Side-chain replacements in a minibinder against a bacterial DNA-binding protein

The target was a bacterial DNA-binding protein with this sequence: MTKADLVEEVSGKTGLTRTDVAVVVDIFLEAVKKSLEDGNNIEIRGFGTFKIKQRKARKARNPRTGEEVPVPDRKVPVFKPSNEFKALITKLPLE

The minibinder started from this sequence: SRITKGAAAFFALLIAAEAGNLKRIRDAMQDLIDLLEQVDSKEARETIKLLKKQYKKVKETGKYSIKVLARIAARAVKTLKAEHDAQ

Backbone model:
Amino acid sequence: MTKADLVEEVSGKTGLTRTDVAVVVDIFLEAVKKSLEDGNNIEIRGFGTFKIKQRKARKARNPRTGEEVPVPDRKVPVFKPSNEFKALITKLPLE
Amino acid sequence: SRITKGAAAFFALLIAAEAGNLKRIRDAMQDLIDLLEQVDSKEARETIKLLKKQYKKVKETGKYSIKVLARIAARAVKTLKAEHDAQ
């Protein structure tokens, strides 16, 4: 499922044109990136929160040479699902 | 920013409407109202009136049209975008 597929589905359910839906989707996706860059979380009620998490420095080995390679501290964007969202996924059968 | 929060509230409204969660529908509409109250424009005031009417309808009757809610919420986001672009 692509962004274009989501736009079509939302357009059908809402009666908004694909163009109008695409504009709002693009505003939202760009806003998520900009907000996190500025240090602000984004909560969507009933869905989850986009936030930044800091990963600790670690050492890894190059599997080809065995050499130790430092991996420095870094920030990564993460998504924390709401409890409602987690509950939906917990109901899925295990594989 | 207000446009970021507006886009988030728009999608929260659609998610709530799909789930049939009346309280979350009202909460998302209130979020849009609160954001638009910070914008000094005729379009913002008109959109607030529409949101308050739908809020009251949902609260009193439990009924809503996702197409009507989506149209009003999209109008709210466009108003917030216009204010943002004017800065």
């Amino acid at each position: 499922m692509t962004k274009a597929d989501l736009v079509e589905e939302v357009s059908g359910k809402t009666g908004l044109t694909r163009t109008d839906v695409a504009v709002v989707v693009d505003i939202f996706l760009e806003a998520v990136k900009k907000s996190l860059e500025d240090g602000n979380n984004i909560e969507i009620r009933g869905f989850g929160t986009f936030k930044i998490k800091q990963r600790k420095a670690r050492k890894a080995r190059n599997p080809r040479t065995g050499e130790e390679v430092p991996v420095p501290d870094r920030k990564v964007p993460v998504f924390k699902p709401s409890n409602e969202f987690k509950a939906l996924i917990t109901k899925l059968p295990l594989e | 920013s207000r446009i970021t929060k507006g886009a988030a509230a728009f999608f929260a409204l659609l998610i709530a409407a799909e789930a049939g969660n009346l309280k979350r529908i009202r909460d998302a509409m209130q979020d849009l109202i609160d954001l638009l109250e910070q914008v000094d424009s005729k379009e913002a005031r008109e959109t607030i009136k529409l949101l308050k009417k739908q809020y009251k309808k949902v609260k009193e009757t439990g009924k809503y049209s996702i197409k009507v809610l989506a149209r009003i919420a999209a109008r709210a986001v466009k108003t917030l975008k216009a204010e943002h672009d004017a800065q």

Every structure and every change in binding came from prediction, not from measurement.

The first mutant changed Ile3 to Leu, in the binder's first helix, and predicted affinity increased. Both side chains lay against the target's Ile27, so the contacts did not explain the gain, though leucine may have fitted better. This became the baseline, the best design so far and the one on which the next mutant was built.

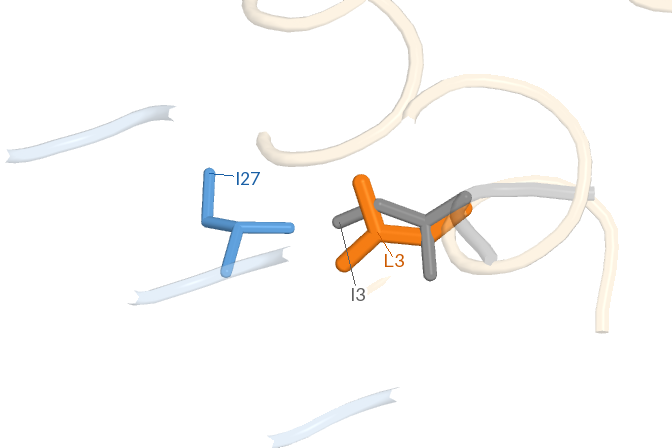
Binder Ile3 to Leu beside target Ile27, with the old side chain in gray, the new one in orange and the target in blue. Dashes in these pictures mark polar contacts in a single prediction; some don't hold up in repeat predictions, and the text doesn't count them.

Ile66 to Glu, in the binder's fourth helix, gave a predicted loss. The isoleucine had only grazed the target's Lys13, and the glutamate found no lasting partner. Nearby, binder Lys78 settled against target Asp20, while binder Ala70 lost touch with target Leu16. The cost may therefore have been indirect, and Ile66 stayed.

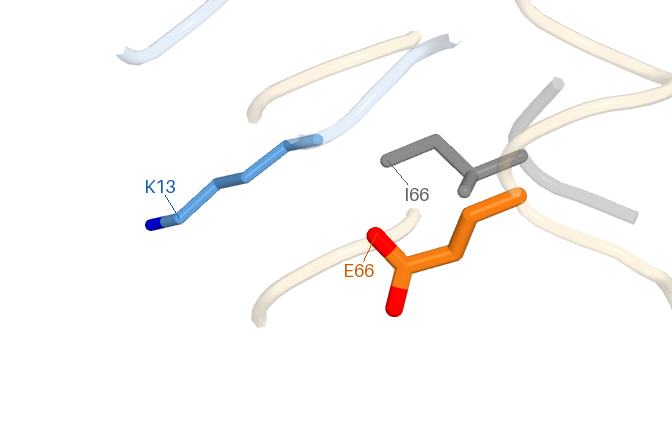
Binder Ile66 to Glu, with target Lys13.

The next mutant combined Arg24 to Tyr, in the binder's second helix, with Lys67 to Arg, in its fourth. Predicted affinity increased. Arg24 had made a hydrogen bond to the backbone of target Arg45 and a salt bridge with target Glu84. The tyrosine instead rested on the target's Arg45 and Gly46 and hydrogen-bonded to Glu84. At position 67, arginine kept the contact with target Thr14, gave up Gly15 and formed a hydrogen bond to the backbone of Gly12. Neither replacement could be credited alone, and both entered the baseline.

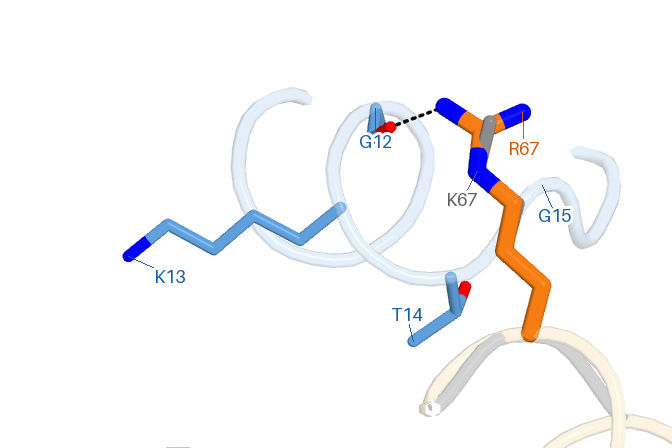
Binder Lys67 to Arg, with target Gly12, Lys13, Thr14 and Gly15.

Changing the binder's Tyr24 to Glu decreased predicted affinity. The glutamate formed a salt bridge with target Arg45, but the contact with Gly46 and the hydrogen bond to Glu84 were gone. The new charge pair apparently could not make up for them, and the baseline kept its tyrosine.

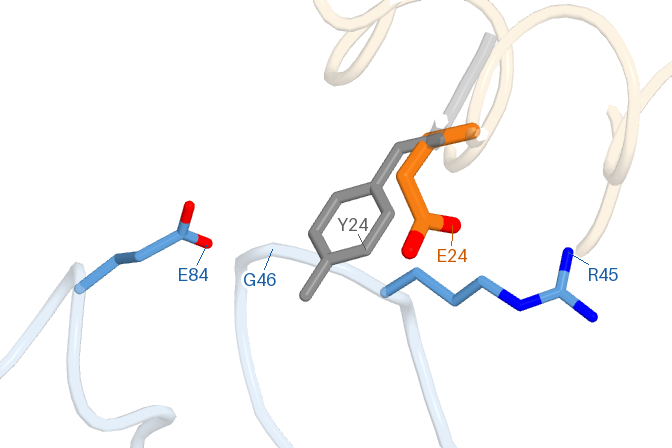
Binder Tyr24 to Glu, with target Arg45, Gly46 and Glu84.

In the binder's first helix, Phe10 to Ile produced a large predicted loss. The ring had nestled against the target's Leu16 and Val24, whereas isoleucine made no consistent contact, and binder Leu14 also came away from target Thr14. Both side chains are hydrophobic, so the likely problem was the shorter reach of isoleucine. Phe10 was retained.

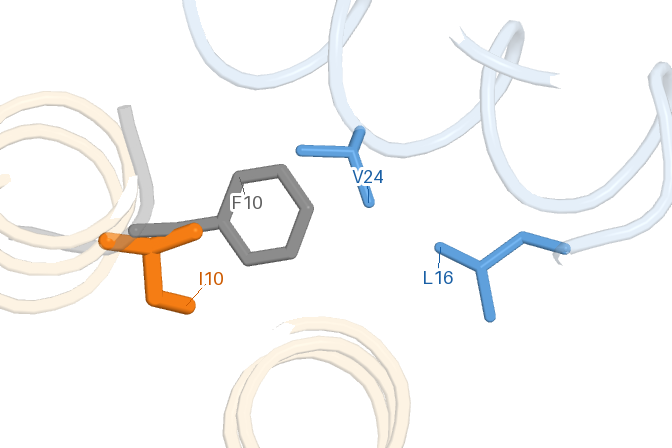
Binder Phe10 to Ile, with target Leu16 and Val24.

Another mutant paired Leu3 to Ile with Arg67 to Thr, and predicted affinity decreased. Binder position 3 still touched target Ile27. The threonine still touched target Thr14, but lacked the hydrogen bond to the Gly12 backbone. Undoing the earlier leucine replacement probably contributed, so the threonine's share was uncertain. Neither was kept.

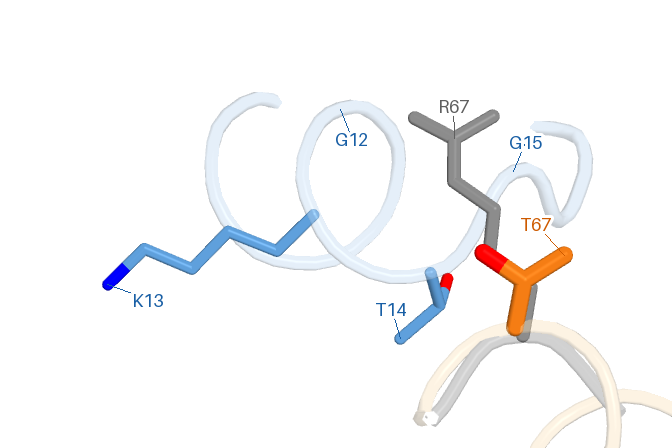
Binder Arg67 to Thr, with target Gly12 through Gly15.

Ala74 to Leu, in the binder's fourth helix, brought a predicted gain. Alanine had met only the target's Leu16, while leucine extended to Asp20 as well. The larger side chain plausibly buried more surface where that target loop leads into a helix. Leu74 joined the baseline.

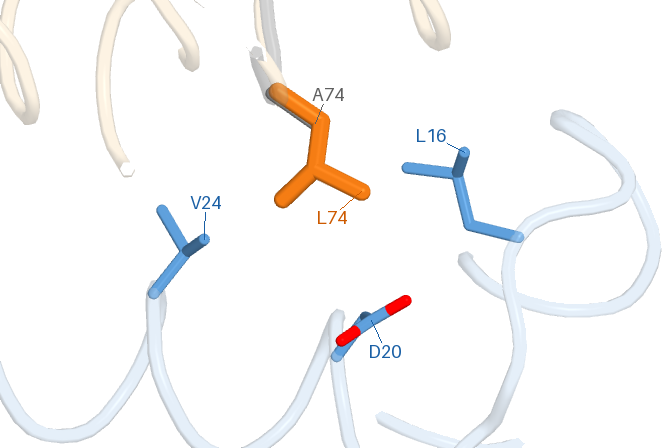
Binder Ala74 to Leu, with target Leu16, Asp20 and Val24.

Returning the binder's Arg67 to Lys left predicted affinity about the same. Lysine stayed against target Thr14 without bonding to the Gly12 backbone, which suggested that this hydrogen bond was worth little by itself. The baseline kept Arg67.

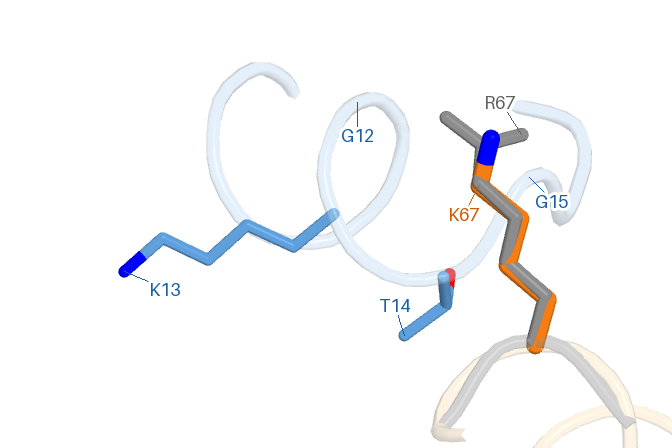
Binder Arg67 to Lys, with target Gly12 through Gly15.

With Ala8 to Ser, in the binder's first helix, predicted affinity was essentially unchanged. Alanine had just brushed the target's Phe28, Ile42 and Ile44, and serine just brushed the first two. Both seemed too small to engage this hydrophobic patch, and the serine was not adopted.

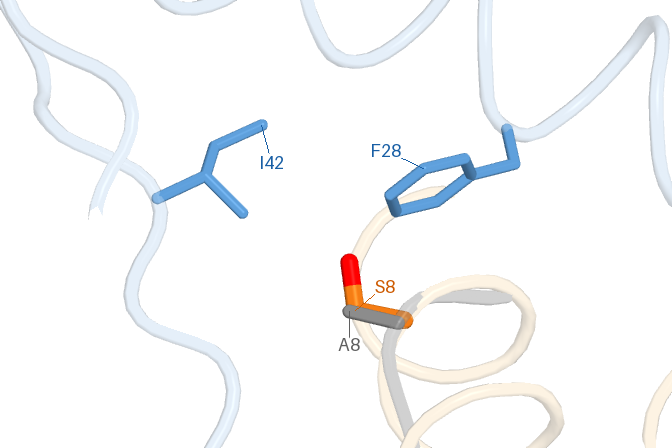
Binder Ala8 to Ser, with target Phe28 and Ile42.

Near the binder's amino terminus, Arg2 to Lys made no appreciable difference to predicted affinity. Neither side chain had a persistent contact with the target, and the positive charge was conserved. Arg2 remained.

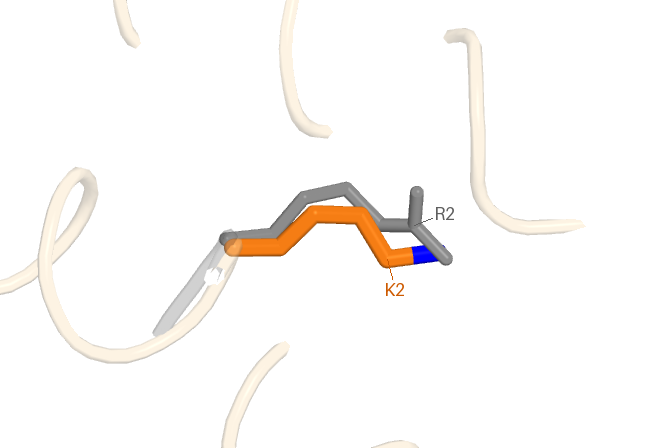
Binder Arg2 to Lys, with no target residue near enough to be drawn.

The binder's Leu74 to Glu replacement led to a predicted loss. Glutamate still lay against the target's Leu16 and Asp20, but it brought a negative charge close to that aspartate. Repulsion was the likely cause, perhaps along with the cost of holding a charge against a hydrophobic neighbor. Leucine stayed in the baseline.

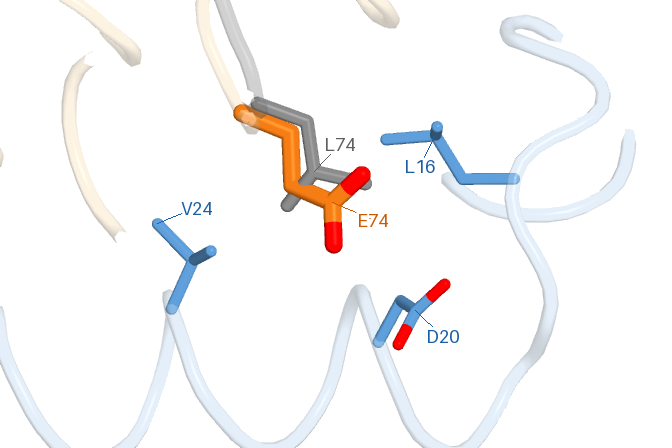
Binder Leu74 to Glu, with target Leu16, Asp20 and Val24.

Ile15 to Trp, in the binder's first helix, decreased predicted affinity. Isoleucine had rested on the target's Phe47. Tryptophan kept that contact, reached the target's Gly46 and Leu88, and hydrogen-bonded to the Gly46 backbone. These added contacts did not explain the loss, although the bulky ring may have been awkward to accommodate. Ile15 was kept.

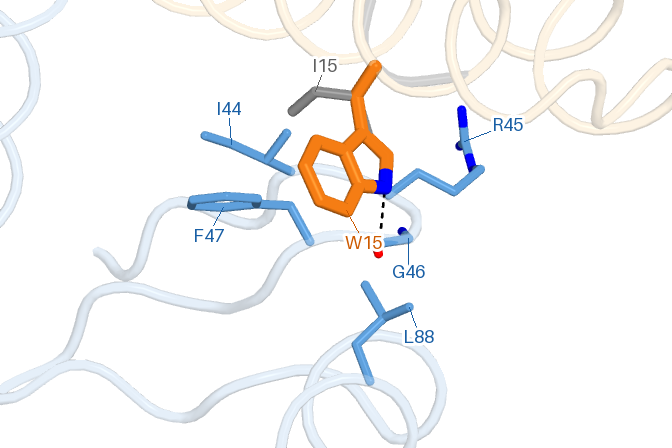
Binder Ile15 to Trp, with target Ile44 through Phe47 and Leu88.

Changing the binder's Ala8 to Val increased predicted affinity. Where alanine had only skimmed the surface, valine pressed against the target's Phe28 and Ile42. Given the neutral result with serine, this suggested that the patch rewarded some extra hydrophobic bulk. Val8 was carried forward.

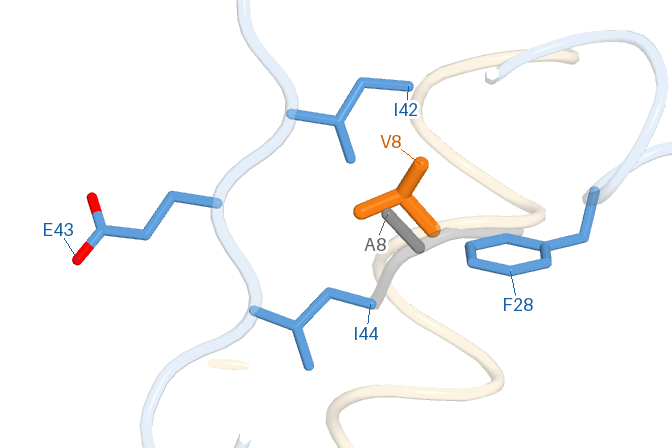
Binder Ala8 to Val, with target Phe28, Ile42, Glu43 and Ile44.

When the binder's Leu74 went to His, predicted affinity held roughly steady. Histidine covered the same target residues, Leu16 and Asp20, although binder Ala70 lost its contact with Leu16 and binder Lys78 its salt bridge with Asp20. Taken together, the mutants at position 74 pointed to a preference for size without negative charge. Leu74 remained.

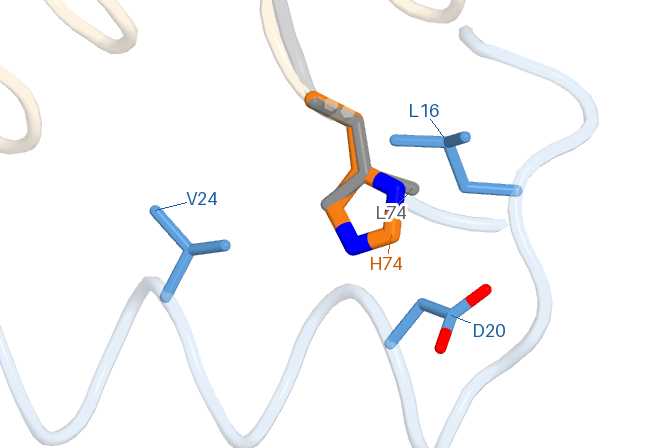
Binder Leu74 to His, with target Leu16, Asp20 and Val24.

Taking the binder's Tyr24 back to Arg gave neither a clear predicted gain nor a loss. In this baseline, tyrosine lay on the target's Arg45 and Gly46. Arginine also touched Arg45, bringing like charges together, but it restored the salt bridge with target Glu84, and these effects may have offset each other. Tyr24 stayed. Since reversing either half of the earlier pair at positions 24 and 67 changed little, its predicted gain still could not be assigned to one residue.

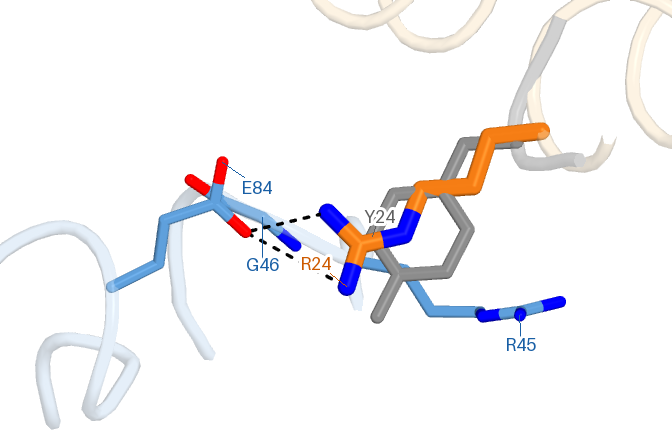
Binder Tyr24 to Arg, with target Arg45, Gly46 and Glu84.

Thr4 to Gly, in the binder's first helix, yielded a predicted gain. Threonine had sat against the target's Ala31, whereas glycine made only glancing contact with Ala31 and Ile27, and binder Lys81 also parted from Ile27. The contacts did not account for the gain, though removing the side chain may have let the helix settle more comfortably. Gly4 entered the baseline.

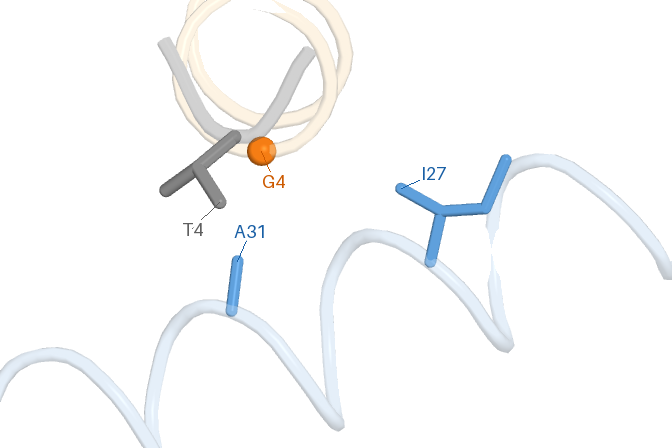
Binder Thr4 to Gly, with target Ile27 and Ala31.

That mutant was the best design overall, with a large predicted gain over the start and a confidently modelled interface. It carried Ile3 to Leu, Thr4 to Gly, Ala8 to Val, Arg24 to Tyr, Lys67 to Arg and Ala74 to Leu, giving this sequence: SRLGKGAVAFFALLIAAEAGNLKYIRDAMQDLIDLLEQVDSKEARETIKLLKKQYKKVKETGKYSIRVLARIALRAVKTLKAEHDAQ

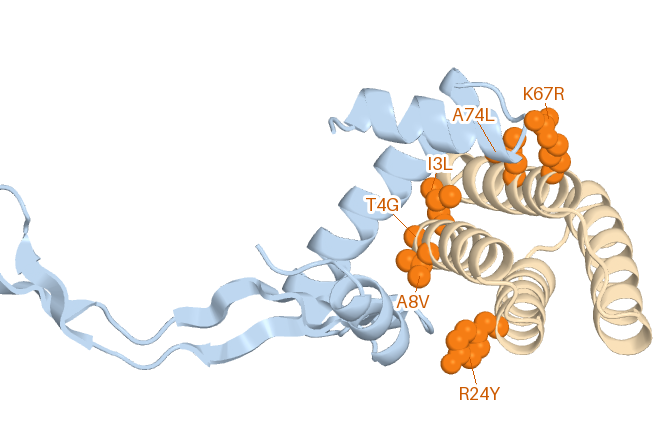
The whole final complex, with the target in pale blue, the binder in pale orange and the side chains that differ from the start as orange spheres.

So what did this target want from a binder? The predictions favored a hydrophobic face on the binder's first helix, with Phe10 reaching target Leu16 and Val24, Val8 meeting target Phe28 and Ile42, Leu3 on target Ile27 and Ile15 on target Phe47. They preferred glycine to threonine at position 4. On the fourth helix they favored a sizeable uncharged residue at position 74, either leucine or histidine. Position 24 accepted tyrosine or arginine, and position 67 arginine or lysine.

The binder's Ala7, Phe11, Leu14 and Ala70 completed the hydrophobic surface, and its Glu18, Asp27 and Lys78 formed salt bridges with the target's Lys13, Arg45 and Asp20 respectively, though none of these was varied. What the predictions disfavored was glutamate at binder positions 24, 66 and 74, tryptophan at position 15 and, above all, trading the ring at position 10 for the shorter isoleucine.